# Antibody Fv design against a DUF1488 domain-containing protein

The target was a DUF1488 domain-containing protein from Burkholderiaceae.

Target sequence: MAFKQTKGNVTVEACVFPAPGHMFKGALRVTTTRQDRQIQQVTGRGCGRPMRDCAAALALAEAEARRMLGV

Starting Fv, with heavy and light chains each numbered sequentially: VH: QVQLKESGPGLVAPSQSLSITCTVSGFSLTSYDVNWIRQPPGKGLEWLGMISSGGITDYNSALKSRLSITKDNSKSQVFLKMNSLQTDDTARYYCARRADYDTLENGFGYWGQGTLVTVSA VL: DIQMTQTTSSLSASLGDRVTISCRASHDIGGALNWYQQKPDGTLKLLIYYADILHSGVPSRFSGSGSGTDYSLTISNLEQEDVATYFCQQFKSYPFTFGGGTKLEIK

Computed backbone of the complex, before any changes:
């Protein structure tokens, strides 16, 4: 499993998924929890260009996730 | 307004080839990939393959030897060709647009209405 | 290939009910799962992407959940327009594969 951490009311998970040409694209899944953890908002966004190396694509996403959380 | 519309032959004899055209509007084929999915009558959905914004193709391995997907960016058309048709290739054929790679929206957000192709002698 | 299984092929429920449709992947897909609605006329719509994110314009009575290999679509306060067949689909790896579908009918 990739990086997934929570700081305050925000959880960021680093993800990777396939792209055309046997490439891989990193992405972030960002969950914001409000009002005693009763309401969650989930958003996503891509990180960088598609890459042939899956580990490299994931590493970019993990670095961005850490940056977003200040860790 | 994003739209996709499939146009195909309707009825095809066994052993012949299928050609279906997906005509798109409201977006550029240089910015999005297009996928092909089929559904035999009363059955589930089967992903056939795709062509990327850059022209890279990928196919369902079970059908790869019979499939060819091409496109013409300037005409906003994507073409599906399938050879050696048999009666079990009877299905409704759909083209669909996948979201771009900058979001988690990797689903097929926009579908054509589908075109029925019947393979019968 | 990753196989997607929807064990329930059809279910029947009453207006206002809460229904849950299950989907299982043969491999861990890390939430890389979408849900689609197919109306009786064959029209397909994306409902939920990446396990639990609601697609634009989809009523909030639809929700998704799950992780790993086990996923669910829940429809609360069932309405007549929800008569449809529901498919899950994984996007973890090519080829993308769909569950067999679950047909929902209103009593």
């Amino acid at each position: 499993m990739a990086f997934k951490q929570t700081k305050g009311n925000v959880t960021v998970e680093a993800c990777v998924f396939p792209a055309p040409g046997h490439m891989f694209k990193g992405a972030l899944r960002v969950t914001t929890t409000r009002q005693d953890r009763q309401i969650q908002q989930v958003t996503g966004r891509g990180c960088g260009r598609p890459m042939r190396d899956c580990a490299a694509a994931l590493a970019l996403a993990e670095a961005e996730a850490r940056r977003m959380l200040g860790v | 307004q994003v739209q996709l519309k499939e146009s195909g032959p309707g009825l095809v004899a066994p052993s012949q080839s299928l050609s279906i055209t997906c005509t798109v509007s409201g977006f550029s084929l240089t910015s999005y990939d297009v996928n092909w999915i089929r559904q035999p009558p009363g059955k589930g959905l089967e992903w056939l393959g795709m062509i990327s914004s850059g022209g890279i193709t990928d196919y369902n391995s079970a059908l790869k030897s019979r499939l060819s997907i091409t496109k013409d960016n300037s005409k906003s058309q994507v073409f599906l060709k399938m050879n050696s048709l048999q009666t079990d290739d009877t299905a409704r054929y759909y083209c669909a647009r996948r979201a771009d790679y900058d979001t988690l929206e990797n689903g097929f957000g926009y579908w054509g209405q589908g075109t029925l192709v019947t393979v019968s002698a | 290939d990753i196989q997607m299984t929807q064990t329930t092929s059809s279910l029947s429920a009453s207006l206002g009910d809460r229904v849950t449709i299950s989907c299982r992947a043969s491999h861990d897909i890390g939430g890389a799962l979408n849900w689609y609605q197919q109306k009786p006329d064959g029209t397909l719509k994306l409902l939920i992407y990446y396990a639990d994110i609601l697609h634009s314009g989809v009523p909030s009575r639809f929700s998704g959940s799950g992780s790993g290999t086990d996923y669910s679509l829940t429809i609360s306060n069932l309405e007549q327009e929800d008569v449809a067949t529901y498919f899950c689909q994984q996007f973890k790896s090519y080829p993308f594969t769909f569950g067999g579908g679950t047909k929902l009918e209103i009593k």

All structures and effects on binding here were computed, not measured, and reflect how a model judged each predicted interface.

1. Phenylalanine in place of heavy Asn106, with methionine in place of light Ile53, reduced predicted binding. The first put an aromatic ring where CDR-H3 had a small amide, and the second made a branched CDR-L2 side chain longer and more flexible. Neither the starting design nor the variant could be placed reliably on the target, so contacts offered no explanation. The starting design remained the parent.

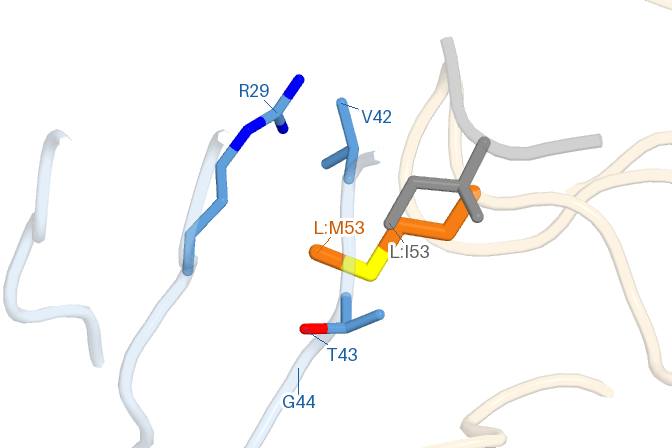
Methionine in place of light Ile53 near target Arg29, Val42, Thr43 and Gly44, with the old side chain gray, the new one orange and target residues blue. These views use one predicted model apiece and draw its polar contacts as dashes; some don't hold up in repeat predictions, and the text doesn't count them.

2. With isoleucine in place of heavy Ser52 and aspartate in place of light Tyr50, predicted binding was reduced. CDR-H2 gained hydrophobic bulk, while CDR-L2 traded a ring for a negative charge. The binding geometry was uncertain before and after, leaving the cause unknown, and neither replacement was kept.

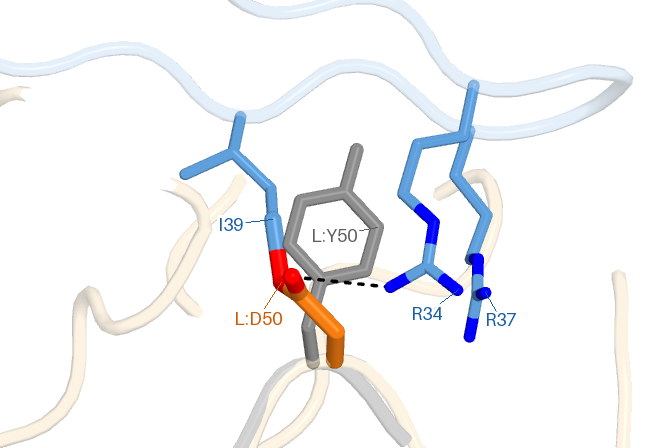
Aspartate in place of light Tyr50 near target Arg34, Arg37 and Ile39, with the parent overlaid on the variant's pose.

3. Serine in place of heavy Tyr101, lysine in place of heavy Asn106 and tyrosine in place of light Phe91 together improved predicted binding. The Fv now took up a defined position, with light Tyr91 of CDR-L3 against target Phe17, a plausible pairing of aromatic rings. Neither new CDR-H3 residue touched the target consistently. They may have altered the loop's shape, but no one replacement could be credited. This variant became the parent.

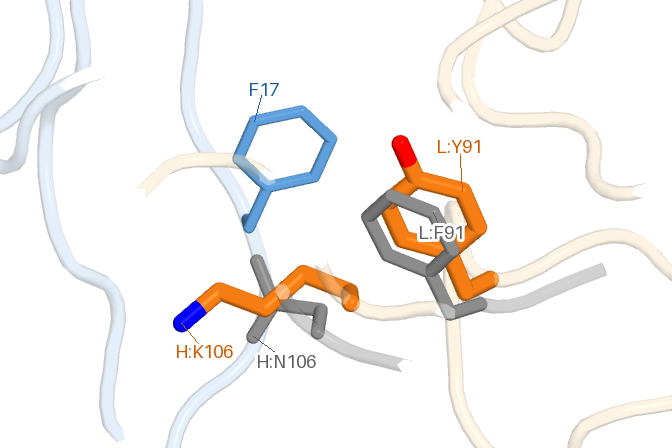
Tyrosine in place of light Phe91 and lysine in place of heavy Asn106, with target Phe17.

4. Isoleucine in place of heavy Ser52 and aspartate in place of light Tyr50, tried again on the new parent, greatly reduced predicted binding. Heavy Ser52 had rested on target Pro20, and light Tyr50 had covered target Cys15, Phe17 and Arg29. The variant lost its defined position and was dropped. Although aspartate can pair with arginine, it probably could not replace a broad ring on this partly nonpolar patch.

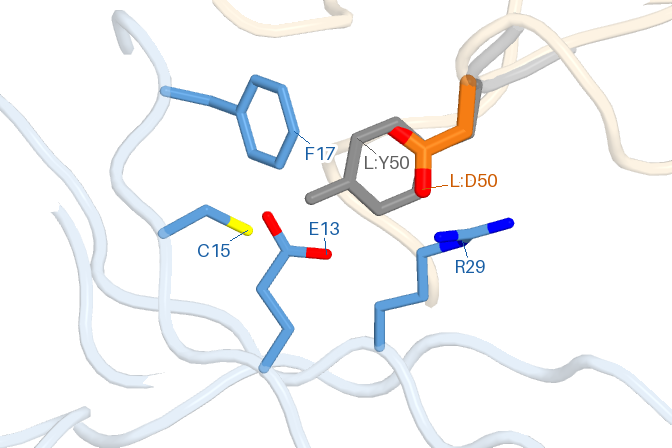
Aspartate in place of light Tyr50, overlaid on the parent's pose near target Glu13, Cys15, Phe17 and Arg29.

5. Arginine in place of light Tyr50 and serine in place of light Lys92 reduced predicted binding. Light Lys92, in CDR-L3, had only grazed target Val16 and Pro18, so the likelier cost was exchanging the well-packed tyrosine for a positive charge near target Arg29. No reliable pose emerged to confirm this, and the parent stayed.

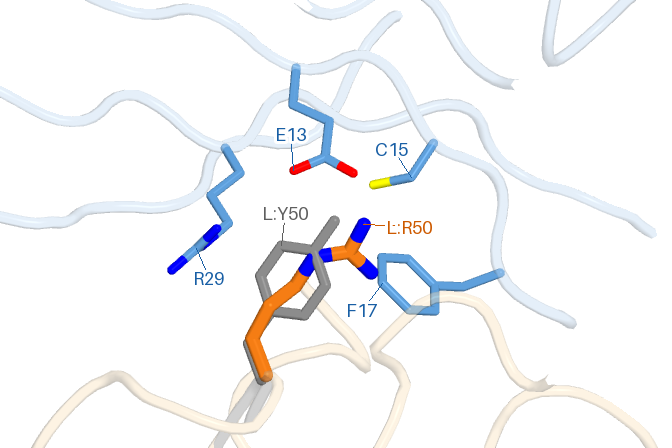
Arginine in place of light Tyr50, overlaid on the parent's pose near target Glu13, Cys15, Phe17 and Arg29.

6. This variant carried lysine in place of heavy Ser52, isoleucine in place of heavy Asp58 and glutamate in place of light Asp52. Predicted binding was sharply reduced. In the parent, heavy Asp58 of CDR-H2 had hydrogen-bonded to the backbone of target Gly21, which an isoleucine side chain cannot do. Lysine may also have crowded target Pro20, and the longer glutamate may have disturbed light Asp52's salt bridge to target Arg29. The variant had no settled placement and was discarded.

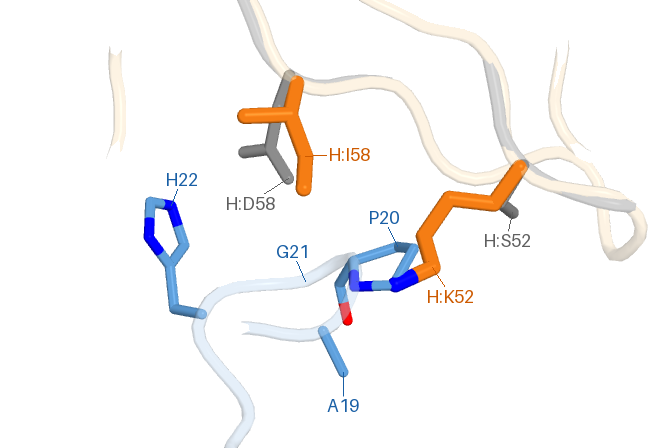
Isoleucine in place of heavy Asp58 and lysine in place of heavy Ser52, overlaid on the parent's pose near target Ala19 to His22.

7. With valine in place of heavy Ile56 and leucine in place of light Asp52, predicted binding improved. Light Leu52 gave up the salt bridge and instead lay against target Arg29 and Val42, suggesting that the arginine's aliphatic stem and the valine suited a nonpolar partner. In CDR-H2, heavy Val56 only brushed target Pro20 and Gly21, whereas isoleucine had packed against the proline. CDR-H3 also adjusted: heavy Asp102 gained a backbone hydrogen bond to target Lys25, heavy Leu104 moved from target Phe17 to Ala19, and heavy Glu105 met target Phe17. Both replacements were carried forward.

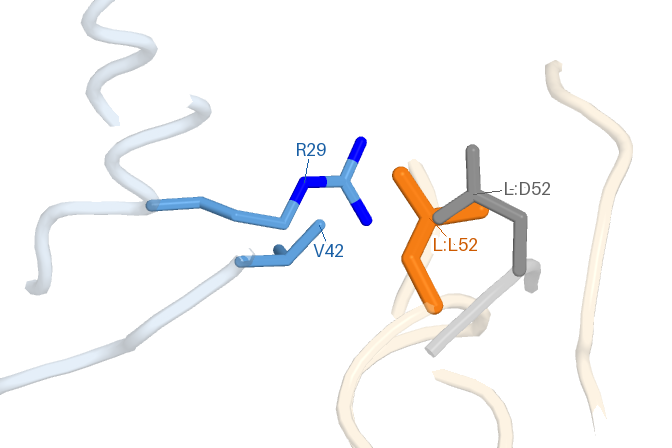
Leucine in place of light Asp52, with target Arg29 and Val42.

8. Glutamate in place of heavy Asp102 and glutamine in place of light Ile53 greatly reduced predicted binding. Light Ile53 had sat against target Val42 and Thr43, where a polar amide was probably a poorer match. Heavy Asp102 had bonded to target Lys25 through its backbone, so the effect of a longer side chain was less clear. The pose became uncertain, and the parent was retained.

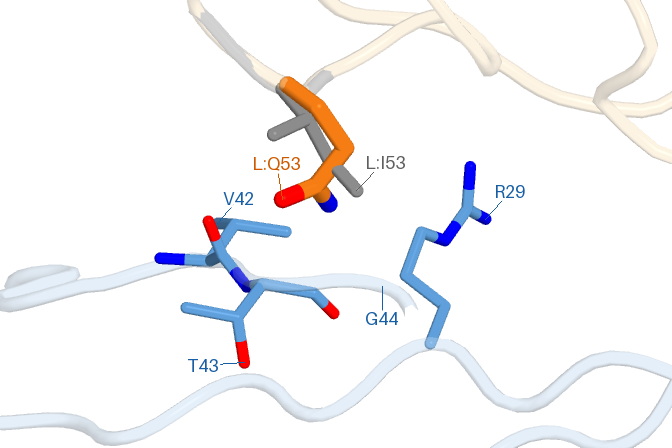
Glutamine in place of light Ile53, overlaid on the parent's pose near target Arg29, Val42, Thr43 and Gly44.

9. The light chain received glutamate in place of Gly31, glutamine in place of Tyr50 and lysine in place of Tyr94, and predicted binding fell steeply. Light Tyr50 had covered target Cys15, Phe17 and Arg29, with a backbone hydrogen bond to the arginine, while light Tyr94 of CDR-L3 had lain on target Pro18. Light Gly31, in CDR-L1, had only skimmed target Arg29. Losing both rings plausibly explained why no dependable pose remained. Nothing was kept.

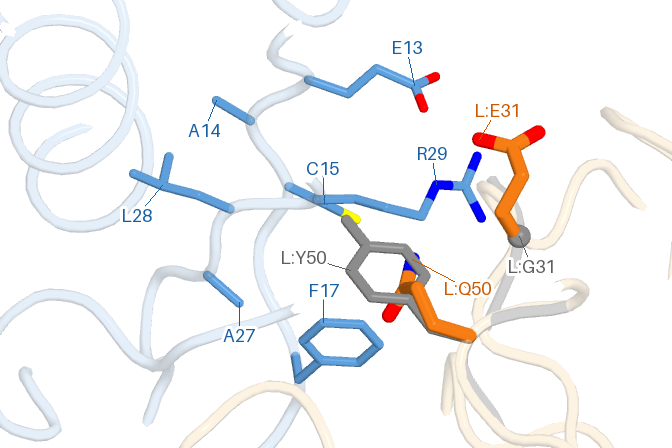
Glutamine in place of light Tyr50 and glutamate in place of light Gly31, overlaid on the parent's pose near target Cys15, Phe17 and Arg29.

10. Aspartate in place of heavy Ser52, leucine in place of heavy Val56 and leucine in place of light Tyr50 left predicted binding much reduced. The heavy replacements added charge and bulk beside target Pro20. The light leucine was hydrophobic but lacked the flat face that tyrosine had offered target Cys15, Phe17 and Arg29. With no trustworthy pose, these possible causes could not be separated, and the parent stood.

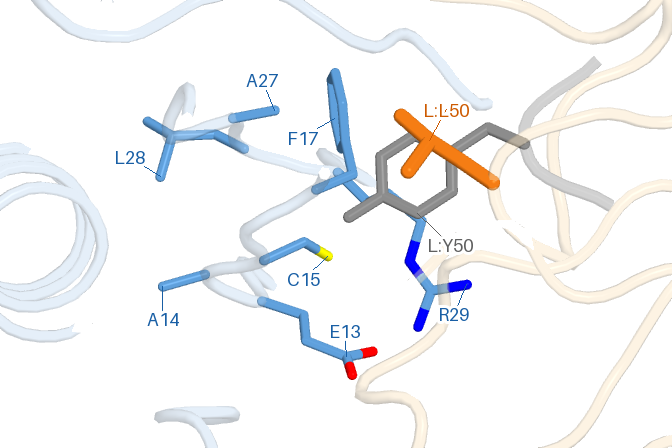
Leucine in place of light Tyr50, with target Cys15, Phe17, Arg29 and their neighbors.

11. Valine in place of heavy Met50, serine in place of heavy Thr103 and histidine in place of heavy Leu104 greatly improved predicted binding. Heavy Val50, in CDR-H2, kept methionine's contact with target Pro20, and heavy His104 kept leucine's with target Ala19 and Lys25. Heavy Ser103 lost a faint touch on target Gly46, while light Tyr94 gained packing against target Ala19. The compact valine may have let the target loop sit more snugly, though such modest contact changes did not fully explain the gain. All three entered the parent.

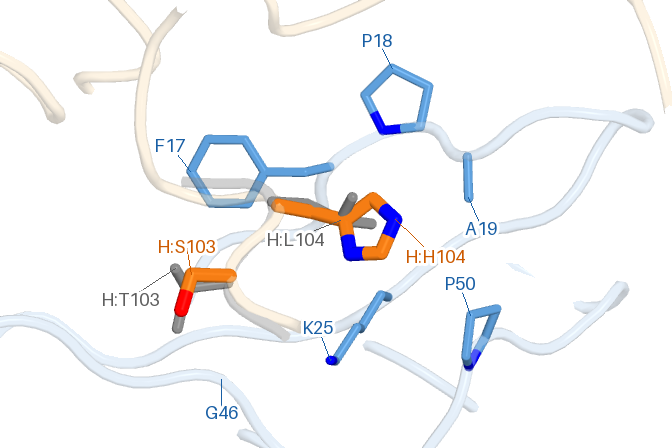
Histidine in place of heavy Leu104 and serine in place of heavy Thr103, with target Phe17, Ala19, Lys25 and Gly46.

12. With methionine in place of heavy Val50 and aspartate in place of heavy Ser103, predicted binding was sharply reduced. Methionine still reached target Pro20, but heavy Asp58 lost its hydrogen bond to target Gly21, and light Tyr94 came away from target Ala19. Heavy Asp103 made only glancing contact with target Lys25 and Gly46. The losses flanked the proline, hinting that the longer methionine disturbed the fit there. The variant was dropped.

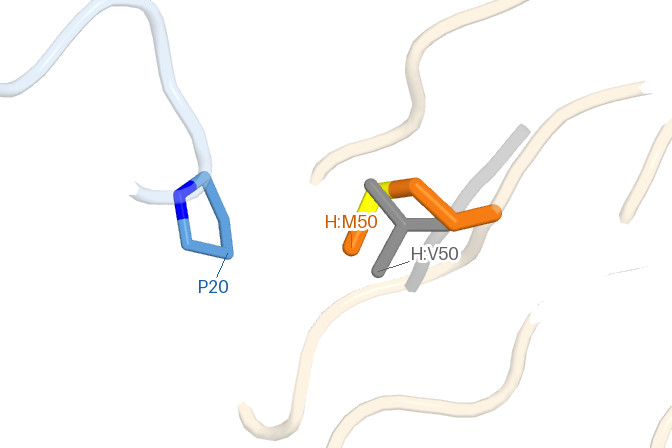
Methionine in place of heavy Val50, with target Pro20.

13. Leucine in place of heavy Glu105, aspartate in place of light Leu52 and phenylalanine in place of light Lys92 greatly reduced predicted binding. Heavy Glu105 had contacted target Phe17, Ala27 and Arg45, whereas leucine met target Phe17 and Arg29. Light Phe92 scarcely reached target Pro18. Light Asp52 recovered its salt bridge to target Arg29 but gave up target Val42, while light Tyr50 lost its hydrogen bond to the arginine and light Ile53 left target Thr43. Gains elsewhere, including a salt bridge from heavy Asp102 to target Lys25, apparently did not compensate. The parent was kept.

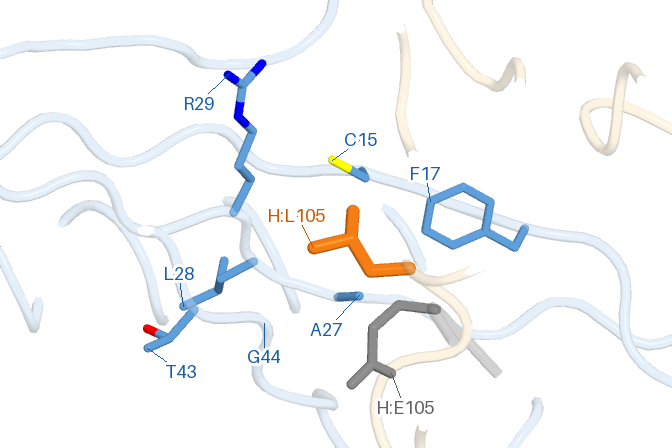
Leucine in place of heavy Glu105, with target Phe17, Ala27, Arg29 and nearby residues.

14. Methionine in place of heavy Val50 and aspartate in place of light Leu52 restored two starting residues, and predicted binding was much reduced. The valine had touched target Pro20, and the leucine target Arg29 and Val42. Without them the Fv had no clear placement. This agreed with variants 12 and 13 without isolating either position, and neither reversion was kept.

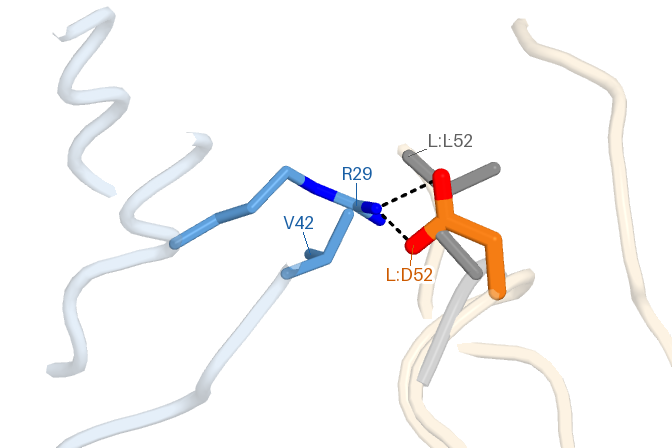
Aspartate in place of light Leu52, with target Arg29 and Val42.

15. Leucine in place of heavy His104 and histidine in place of light Lys92 left predicted binding essentially unchanged. Heavy Leu104 retained the contacts with target Ala19 and Lys25 and added target Phe17. Light His92, like lysine, merely brushed target Cys15, Val16 and Pro18. Both positions seemed to tolerate these exchanges, and the parent stayed as it was.

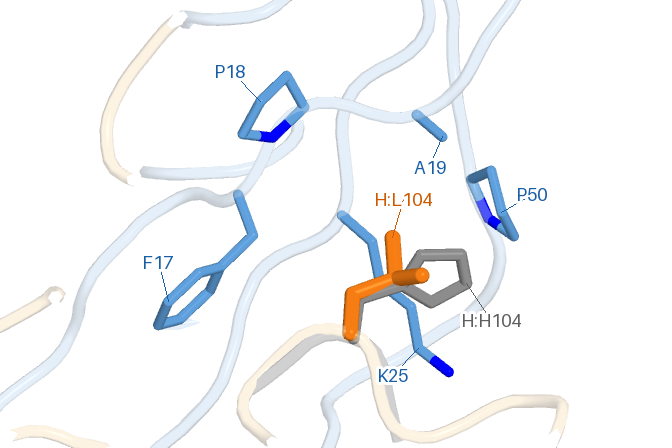
Leucine in place of heavy His104, with target Phe17, Ala19 and Lys25.

16. This variant combined asparagine in place of heavy Asp58, valine in place of heavy Glu105 and tryptophan in place of light Leu52. Predicted binding was greatly reduced. The heavy chain lost the acid that had bonded to target Gly21 and the long side chain that had reached target Phe17, Ala27 and Arg45. Tryptophan may have been too large for leucine's spot by target Arg29 and Val42. No reliable pose was found, and the variant was set aside.

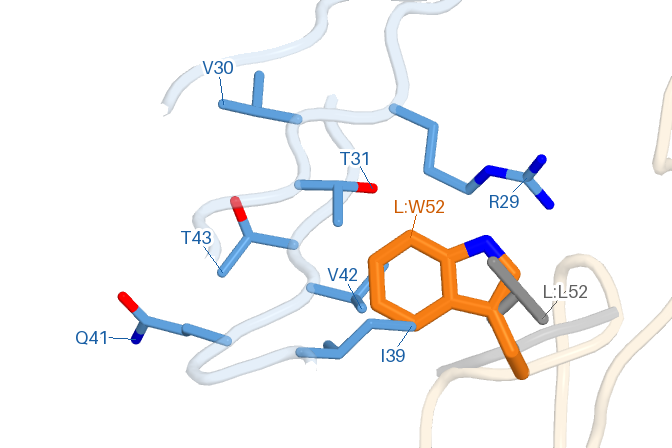
Tryptophan in place of light Leu52, overlaid on the parent's pose near target Arg29, Thr31, Ile39 and Val42.

17. With asparagine in place of heavy Val50, isoleucine in place of heavy Ser52 and aspartate in place of light Ile29, predicted binding dropped steeply. Heavy Asn50 no longer held target Pro20, although heavy Ile52 still touched it. In CDR-L1, light Asp29 lost a marginal contact with target Cys15. Heavy Asp58, heavy Glu105 and light Tyr94 also parted from target Gly21, Ala27 and Ala19, respectively. A polar amide probably suited the proline ring poorly, though the other replacements may have contributed. None was carried forward.

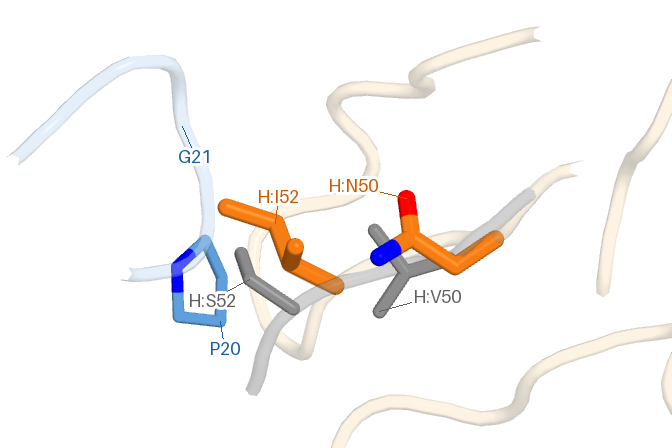
Isoleucine in place of heavy Ser52 and asparagine in place of heavy Val50, with target Pro20 and Gly21.

18. Aspartate in place of heavy Ser103 and leucine in place of heavy His104 improved predicted binding. The pose shifted: where serine had made no lasting contact, heavy Asp103 lay against target Thr43 and hydrogen-bonded to the backbone of target Gly44. Heavy Leu104 packed against target Phe17 instead of Ala19 and Lys25, and formed a main-chain hydrogen bond with target Gly44. Heavy Thr57 paired backbones with target Gly21, and heavy Asp58 added contacts with target Pro20 and the His22 backbone. These gains apparently outweighed heavy Asp102 leaving target Lys25 and heavy Glu105 leaving target Ala27 and Arg45. Each replacement had appeared before with another partner, in variants 12 and 15, so context probably mattered. Both were kept.

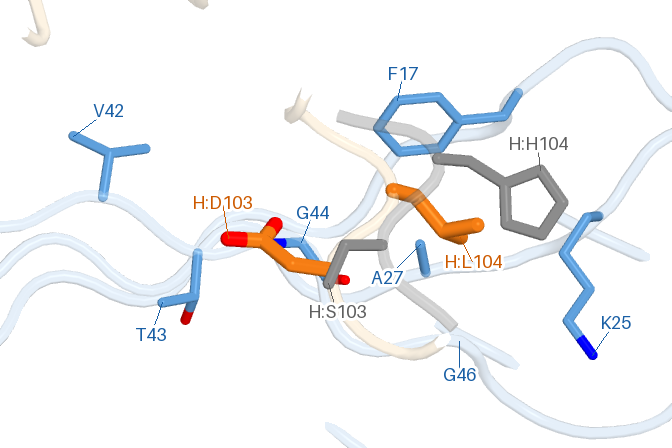
Leucine in place of heavy His104 and aspartate in place of heavy Ser103 near target Phe17, Thr43 and Gly44, with the parent overlaid on the variant's pose.

Variant 18 was the best design overall, with a confidently modelled interface and greatly improved predicted binding over the start. It differed from the starting Fv by heavy Val50, Val56, Ser101, Asp103 and Lys106, and light Leu52 and Tyr91.

Final sequence: VH: QVQLKESGPGLVAPSQSLSITCTVSGFSLTSYDVNWIRQPPGKGLEWLGVISSGGVTDYNSALKSRLSITKDNSKSQVFLKMNSLQTDDTARYYCARRADSDDLEKGFGYWGQGTLVTVSA VL: DIQMTQTTSSLSASLGDRVTISCRASHDIGGALNWYQQKPDGTLKLLIYYALILHSGVPSRFSGSGSGTDYSLTISNLEQEDVATYFCQQYKSYPFTFGGGTKLEIK

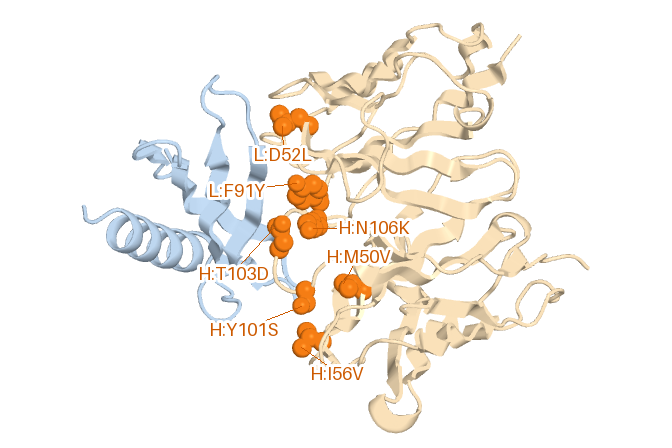
The final complex, with the target pale blue, the Fv pale orange and side chains that differ from the start as orange spheres.

Around the target's Pro20 loop, the predictions favored compact side chains, heavy Val50, Ser52 and Val56, with heavy Thr57 and Asp58 hydrogen-bonding to the loop's backbone. Along target Phe17 to Ala19 they favored the aromatic light Tyr91, Tyr94 and Phe96, joined by heavy Leu104. That leucine's main chain and the short acid of heavy Asp103 held the backbone of target Gly44, while the longer heavy Glu105 lay on target Phe17 and formed a salt bridge with target Arg29. Near target Arg29 and Val42, the preferred residues were an aromatic light Tyr50 and aliphatic light Ile53 and Leu52, although the leucine was not among the final contacts.

Since every replacement came in company, the things to avoid were inferences. The predictions disfavored variants that removed the ring of light Tyr50, enlarged or charged heavy Ser52, made heavy Val50 long or polar, made light Ile53 polar, or took the acids from heavy Asp58 and Glu105. They also disfavored those with aspartate or tryptophan in place of light Leu52, even when the aspartate formed a salt bridge.